Designing a nanobody against YjcQ protein

Target sequence: MRNKEKVLISMYKEYLKDDSNMQENINSEKLGIKQDEFFQALDRLQNEGLIDGIFITRGGINNSIIYAEARNAVVTRDGMDYIENKVGIEKTLDSKEKIKYLSKYLLSKTWDEVKDIGTTTMAKILKD

Starting nanobody, numbered sequentially rather than by an antibody scheme: QVQLVESGGGLVQVGGSLRLSCVVSGSSSDSNASGWYRQAPGKRREMVADIDSDGFKIYAGSVKGRFTISRDNAKKTSYLQMNNVKPEDTGVYYCRLYSRNRYWGQGTQVTVSS

The predicted pose of the binder on its target:
């Protein structure tokens, strides 16, 4: 699973929670991603319009990302749709069911392996 | 400022092939990630294929193995190659740009005849 995808899925899962806290739960340590790669993922997601509210600080001769602040981060409608299409989530599922799908997806398989699984197999994954 | 123009739509026989093109003109600010959507009469617009800034591709299950999305960054153009088309592929096809602002093309009609 690419860092950008792990970050977006984790942010969508966090967004769906009643007690959402992007700053505390969406960071390089919690996601197990190197900090510079995490910042790059946030920048790429924002430039693609899948998230918003990221404050990027750049510097140096190459205009490299020094840090990114996710305190006010949100997942956009496009970001939610992107994940639902990519994971194959039924759009009519409630937030608790979507969280269960996303949690199992993050833990169980690579992005491509789960995408190739039929509806019956996905339902089996959710029953665990 | 940013304009997307689809072309290549038309009438195609079941089992045939068609190639759609989407040219992006104007200042593209932050991203070349793009996608193709389609809308049949009386239905919601649905995703067909996406290609992100890194070239990673996603397909709707109904078109996987038959359609291919691609991109030419030098020409600012994305393509949807439609092979082995089916009657259910009939609809208006829209391209979009995934950027901080939402941009859509005007749409091009694809009609699959038996």
């Amino acid at each position: 699973m690419r860092n950008k995808e792990k970050v977006l899925i984790s942010m969508y899962k966090e967004y769906l929670k009643d007690d959402s806290n992007m700053q505390e739960n969406i960071n390089s340590e919690k996601l197990g991603i190197k900090q510079d790669e995490f910042f790059q993922a946030l920048d790429r997601l924002q430039n693609e319009g899948l998230i918003d509210g990221i404050f990027i600080t750049r510097g140096g001769i190459n205009n490299s990302i020094i840090y990114a602040e996710a305190r006010n981060a949100v997942v956009t409608r496009d970001g939610m749709d992107y994940i639902e299409n990519k994971v194959g989530i039924e759009k009519t599922l409630d937030s608790k069911e979507k969280i269960k799908y996303l949690s199992k997806y993050l833990l169980s398989k690579t992005w491509d392996e789960v995408k190739d699984i039929g509806t019956t197999t996905m339902a089996k994954i959710l029953k665990d | 400022q940013v304009q997307l123009v689809e072309s290549g739509g038309g009438l195609v026989q079941v089992g045939g092939s068609l190639r759609l093109s989407c040219v992006v003109s104007g200042s593209s600010s932050d991203s070349n990630a793009s996608g193709w959507y389609r809308q049949a009469p009386g239905k919601r617009r649905e995703m067909v294929a996406d290609i992100d800034s890194d070239g990673f591709k996603i397909y709707a299950g109904s078109v996987k193995g038959r359609f291919t999305i691609s991109r030419d960054n030098a020409k600012k153009t994305s393509y949807l190659q439609m092979n082995n088309v089916k009657p259910e592929d009939t609809g208006v096809y829209y391209c979009r740009l995934y950027s901080r602002n939402r941009y859509w093309g005007q749409g091009t009609q694809v009609t699959v005849s038996s």

All structures and binding outcomes here are computed predictions, not measurements.

What happens with glutamate in place of the binder's Tyr98, a CDR3 residue that grazes the target's Asn47, Glu48 and Leu50?

Result: Predicted affinity decreases sharply, and no reliable pose emerges. A negative charge is probably unwelcome so near the target's Glu48.

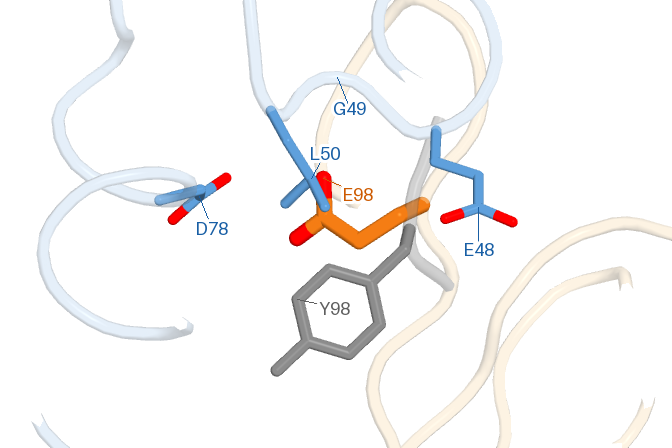
Glutamate at 98 (orange) replaces tyrosine (gray), overlaid on the earlier pose near target Glu48, Leu50 and Asp78 (blue). The close-ups each come from a single predicted structure, whose polar contacts are dashed; some don't hold up in repeat predictions, and the text doesn't count them.

How does the starting design fare with serine in place of its CDR3 Arg96, which forms a salt bridge with the target's Asp78?

Result: It scores far below the start, and its placement is uncertain. Serine is short and uncharged, so losing the salt bridge is the likely cause.

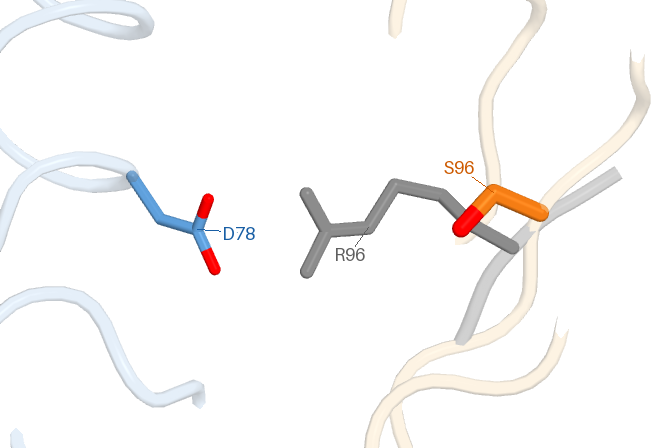
Serine replaces Arg96 near target Asp78.

In CDR2, the binder's Phe56 rests against the target's Arg2, Lys86 and Trp111. What does leucine in its place do?

Result: The edit is expected to reduce affinity and leaves the pose in doubt. Leucine is still hydrophobic, but a flat aromatic ring may suit these cationic and aromatic neighbours better.

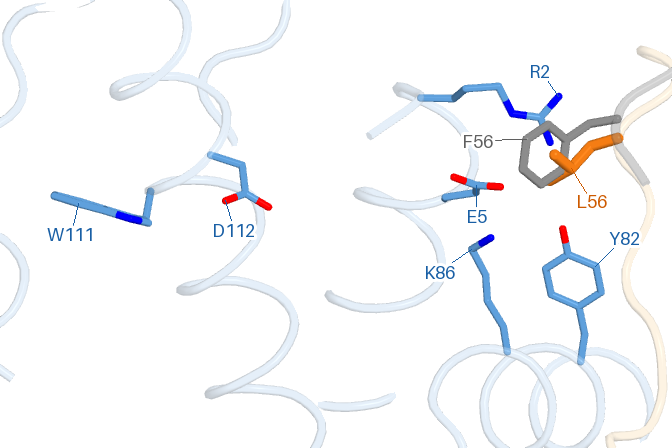
Leucine replaces Phe56 near target Arg2, Lys86 and Trp111.

The next design has alanine in place of Lys57, aspartate in place of Ile58 and phenylalanine in place of Tyr98. In CDR2, Lys57 brushes the target's Lys115 and Ile58 lies against its Tyr82 and Lys86, while Tyr98 lightly touches its Asn47, Glu48 and Leu50. How does the combination compare?

Result: It scores above the start and becomes the best design so far, with all three edits carried forward. In a shifted pose, Ala57 has no lasting contact, Asp58 forms a salt bridge with target Lys86 despite nearby Glu5, and Phe98 packs against target Glu48 and Tyr82. The backbones of framework Arg45 and Met47 hydrogen-bond to target Asn85, while binder Asp52 loses its salt bridges to target Arg2 and Lys4. The new charge pair and packing may both help, but no edit can be credited alone.

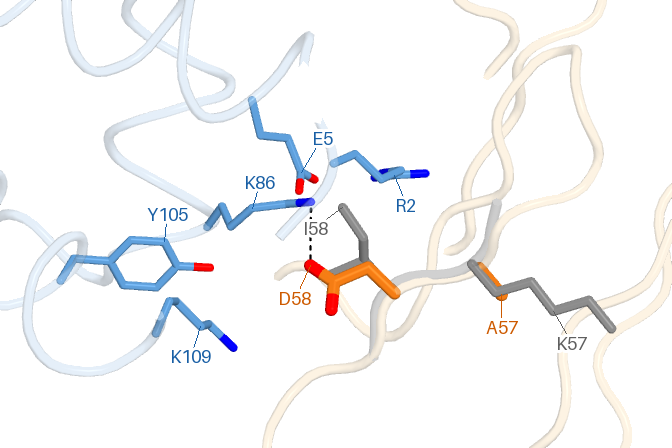
Aspartate replaces Ile58 and alanine replaces Lys57, with the old binder overlaid on the new pose near target Arg2, Glu5 and Lys86.

What about glutamate in place of Asp50, lysine in place of Ser53 and serine in place of Arg100? Binder Asp50 pairs with the target's Arg2 and Lys86, hydrogen-bonds to its Tyr82 and sits near its Glu5. Ser53 skims target Glu48, and Arg100 leans on target Gln46.

Result: The set is predicted to be very damaging, with no dependable pose. Lengthening Asp50 could upset its polar network, though either other edit may be responsible.

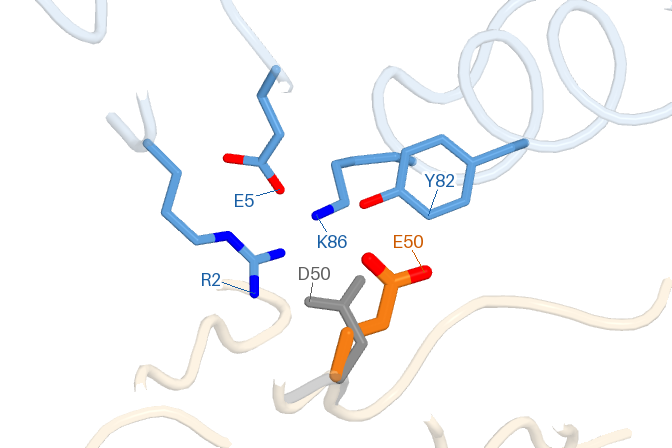
Glutamate replaces Asp50, overlaid on the earlier pose near target Arg2, Glu5, Tyr82 and Lys86.

Another design has threonine in place of Ile51, glutamate in place of Asp54 and asparagine in place of Ser99. Ile51 just reaches the target's Arg2, Asp54 forms a salt bridge with its Arg44, and Ser99 shares a backbone hydrogen bond with its Glu48. What follows?

Result: Predicted affinity decreases greatly, and the binder finds no clear position. The longer side chains at 54 and 99 may fit poorly, but the edits cannot be separated.

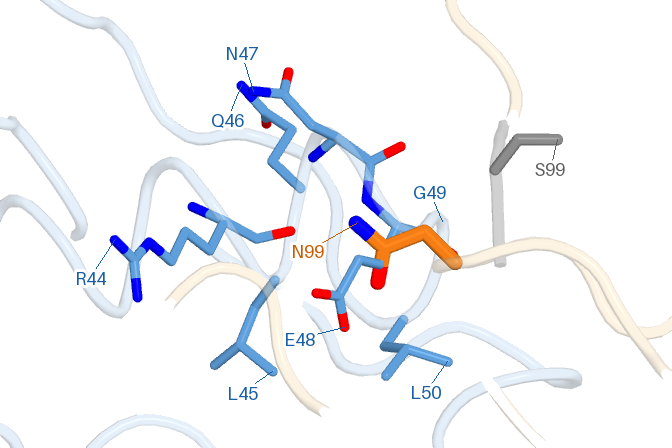
Asparagine replaces Ser99, overlaid on the earlier pose beside target residues Arg44 to Leu50.

What is the effect of asparagine in place of Ser31, lysine in place of Ser99 and histidine in place of Arg102? Ser31 in CDR1 grazes the target's Asn47 and Glu48, Ser99 bonds backbone to backbone with that Glu48, and Arg102 pairs with target Asp78.

Result: This design scores far below the best design so far and lacks a trustworthy pose. Histidine, shorter and mostly neutral, would probably give up the salt bridge, although the other edits may contribute.

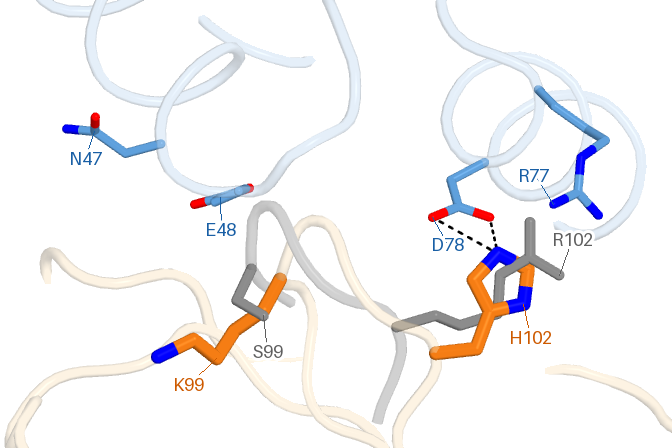
Lysine replaces Ser99 and histidine replaces Arg102 near target Asn47, Glu48 and Asp78.

Binder Phe98 packs against the target's Glu48 and Tyr82. What does arginine in its place do?

Result: Predicted affinity increases, and Arg98 joins the best design so far. It forms a salt bridge with target Glu48, hydrogen-bonds to that residue's backbone and packs against Leu50 and Tyr82. The pose moves, restoring binder Asp52's salt bridges to target Arg2 and Lys4, though near Glu48, and removing the framework bonds to target Asn85. Arginine seems to combine packing with a polar tip suited to this acidic patch, consistent with the glutamate result.

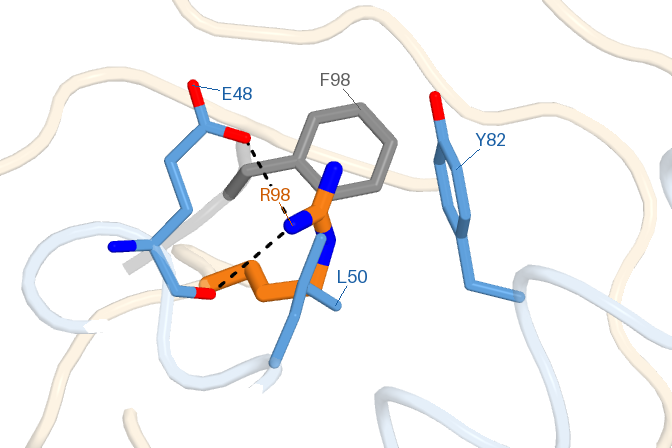
Arginine replaces Phe98 near target Glu48, Leu50 and Tyr82.

How does asparagine fare in place of Ala33, a CDR1 residue lying against the target's Glu48?

Result: It is expected to reduce affinity severely, and no convincing pose is found. The position may have little room for a larger, polar side chain.

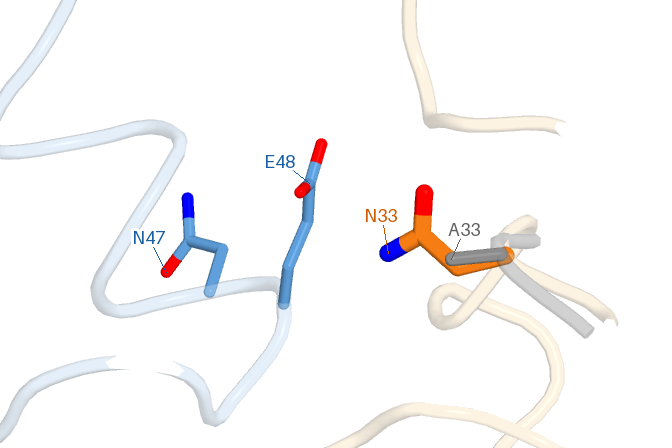
Asparagine replaces Ala33 near target Asn47 and Glu48.

Consider glutamate in place of Asp58, glutamine in place of Arg98 and alanine in place of Arg100. Asp58 pairs with the target's Lys86, and Arg98 engages its Glu48, Leu50 and Tyr82. Arg100 rests on target Gln46 and Asn47 and forms a salt bridge with target Asp52. What happens?

Result: Together the edits are predicted to be highly damaging, leaving the pose unresolved. Removing positive charges that face acidic residues is a plausible cause, but no edit is isolated.

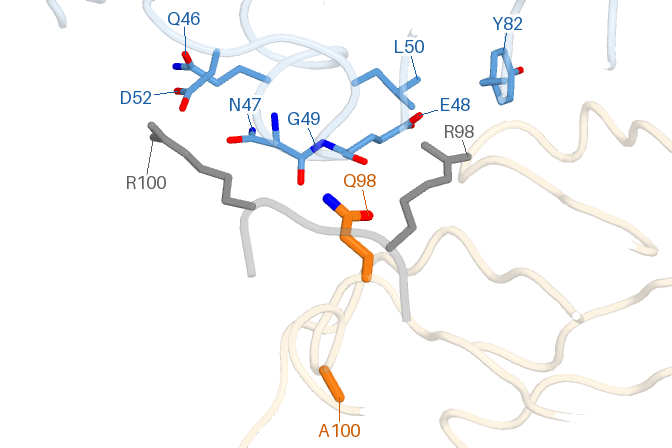
Glutamine replaces Arg98 and alanine replaces Arg100, overlaid on the earlier pose near target Gln46, Glu48 and Asp52.

What about leucine in place of Asp30, glutamine in place of Arg100 and tyrosine in place of Arg102? Asp30 touches the target's Asn47, Arg100 contacts its Gln46, Asn47 and Asp52, and Arg102 pairs with its Asp78.

Result: Predicted affinity decreases steeply, without a credible pose. Neutral residues cannot keep the arginines' salt bridges, which may explain the loss, though Leu30 could also matter.

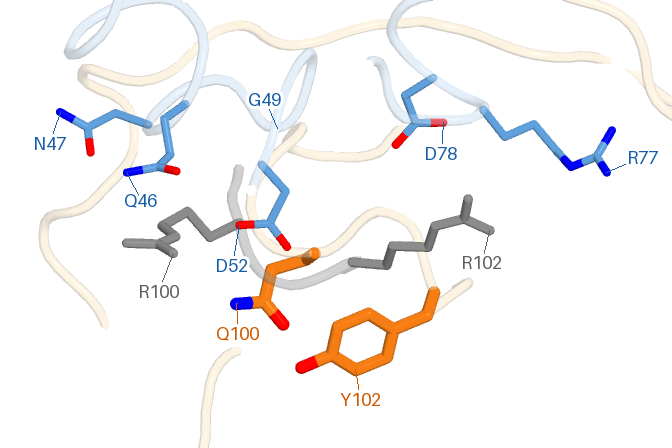
Glutamine replaces Arg100 and tyrosine replaces Arg102, overlaid on the earlier pose near target Gln46, Asp52 and Asp78.

Binder Ser31 now sits against the target's Glu48. What does tyrosine in its place do?

Result: The edit is predicted to be tolerated, scoring about level with the best design so far, and is not kept. Tyr31 hydrogen-bonds to target Asp43 and packs against Arg44 and Asn47. Binder Arg98 gains contact with target Asp78 and Arg102 with target Gly49, while binder Asp30 leaves Asn47. There appears to be room for a ring, but added contacts need not bring a net gain.

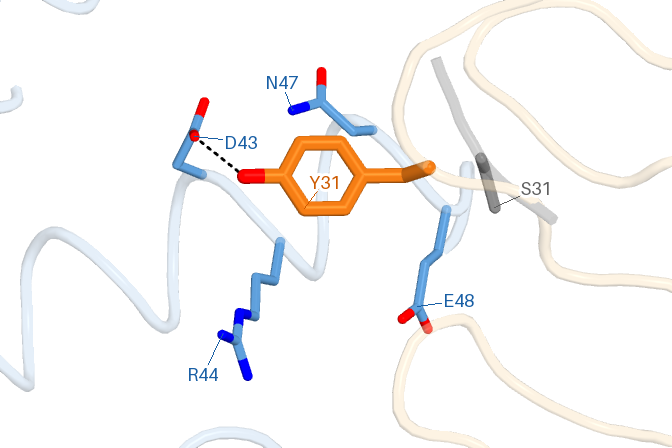
Tyrosine replaces Ser31 near target Asp43, Arg44 and Asn47.

How does tryptophan fare in place of Asp54, which forms salt bridges with the target's Arg2, Lys4 and Arg44 while lying near its Glu48?

Result: The design scores far below the best design so far, with no settled pose. A bulky neutral ring is probably a poor substitute for a small acid among these positive charges.

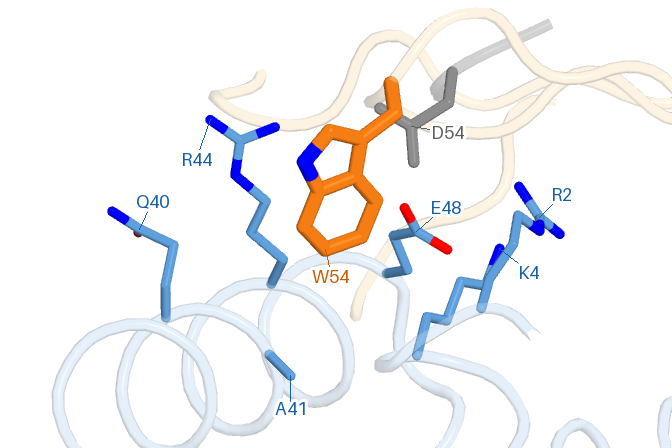
Tryptophan replaces Asp54 near target Arg2, Lys4, Arg44 and Glu48.

What happens with isoleucine in place of Ser34, a CDR1 residue with no consistent target contact?

Result: The edit is predicted to be advantageous, and Ile34 enters the best design so far. It makes no consistent contact either. Binder Arg98 gains packing on target Asp78 but loses its salt bridge to Glu48, Arg102 hydrogen-bonds to the backbone of target Gly49, and binder Asp30 and Ala33 lose packing. Tyr31 brought similar new contacts without benefit, so these do not explain the gain. Isoleucine may instead support the binder's loops.

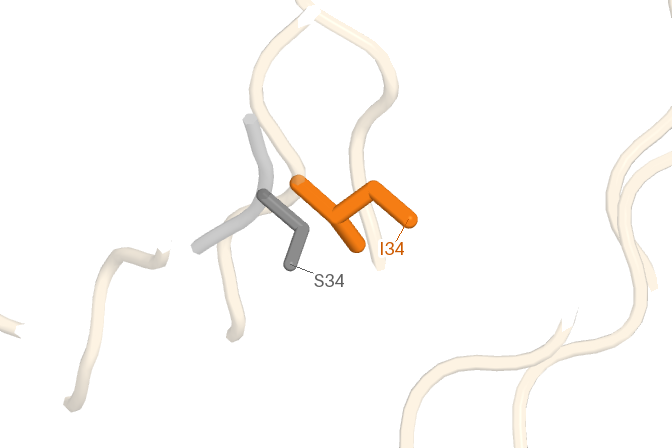
Isoleucine replaces Ser34, with no target residue close enough to be drawn.

With Ile34 present, binder Arg98 hydrogen-bonds to the backbone of target Glu48 and packs against Leu50 and Asp78. What does phenylalanine in its place do?

Result: Predicted affinity decreases, so arginine stays. Phe98 packs against target Glu48, Leu50 and Tyr82 in a shifted pose. The backbone of binder Ala33 bonds to Glu48 and the framework bonds to target Asn85 return, but binder Ser53 loses its hold on Glu48. Packing alone seems to serve position 98 less well than packing with a charged hydrogen-bond donor.

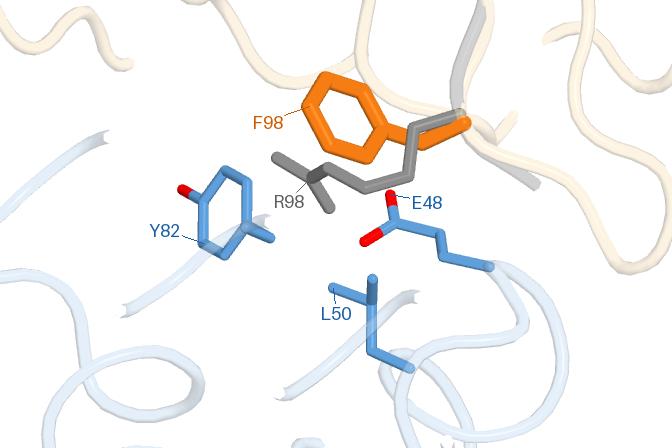
Phenylalanine replaces Arg98, with the old binder overlaid on the new pose near target Glu48, Leu50 and Tyr82.

Binder Ala33 now only skims the target's Glu48. How does asparagine in its place fare alongside Ile34?

Result: It is expected to reduce affinity greatly. Asn33 also only skims Glu48, but binder Ser53 loses its packing there, Asp58 its hydrogen bond to target Tyr82, and Arg96 its salt bridge to target Asp78. The harm looks indirect, perhaps from crowding that displaces neighbouring loops.

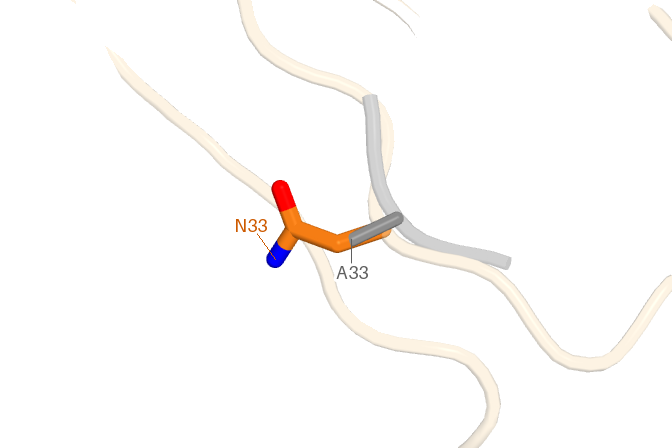
Asparagine replaces Ala33, with no target residue near enough to be shown.

What is the effect of leucine in place of Arg100, which rests on the target's Gln46 and pairs with its Asp52?

Result: The edit is predicted to be severely damaging, and the pose becomes uncertain. Leucine could offer packing but no salt bridge, suggesting that the charge matters.

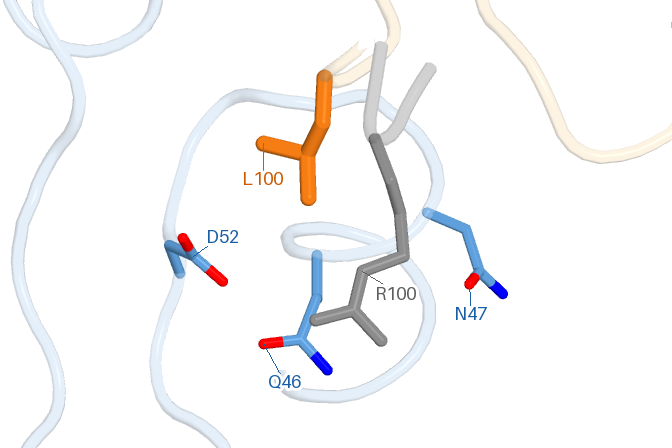
Leucine replaces Arg100 near target Gln46, Asn47 and Asp52.

The best design overall carries Ile34, Ala57, Asp58 and Arg98. It scores far above the start, and its predicted interface is moderately confident.

Its sequence: QVQLVESGGGLVQVGGSLRLSCVVSGSSSDSNAIGWYRQAPGKRREMVADIDSDGFADYAGSVKGRFTISRDNAKKTSYLQMNNVKPEDTGVYYCRLRSRNRYWGQGTQVTVSS

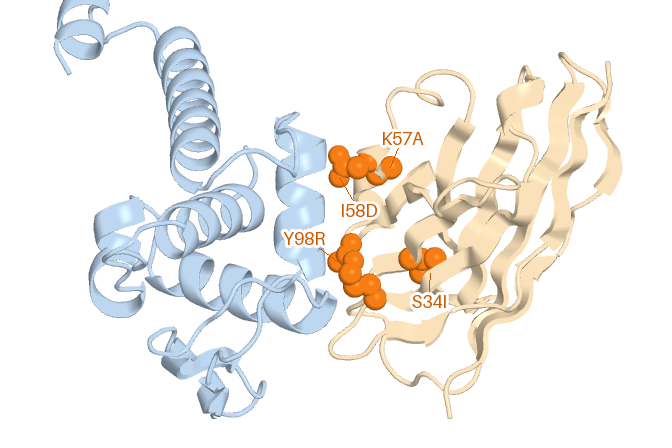
The whole final complex shows the target in pale blue, the binder in pale orange and side chains that differ from the start as orange spheres.

The predictions favor a binder that matches the target's charged patches. In CDR2, binder Asp52 and Asp54 meet target Arg2 and Lys4, with Asp54 also reaching Arg44. Ser53 hydrogen-bonds to target Arg44 and Glu48, and an aromatic ring at 56 rests on Arg2. Binder Asp58 engages target Tyr82 and Lys86, although its benefit was never isolated.

In CDR3, the predictions favor arginines: 96 and 102 for target Asp78, 100 for target Asp52, and 98 for the Glu48 backbone and Leu50. In CDR1 they favor alanine at 33 and isoleucine at 34, while 31 accepts serine or tyrosine. They argue against an acid at 98, neutral replacements at 96 or 100, tryptophan at 54, leucine at 56 and asparagine at 33.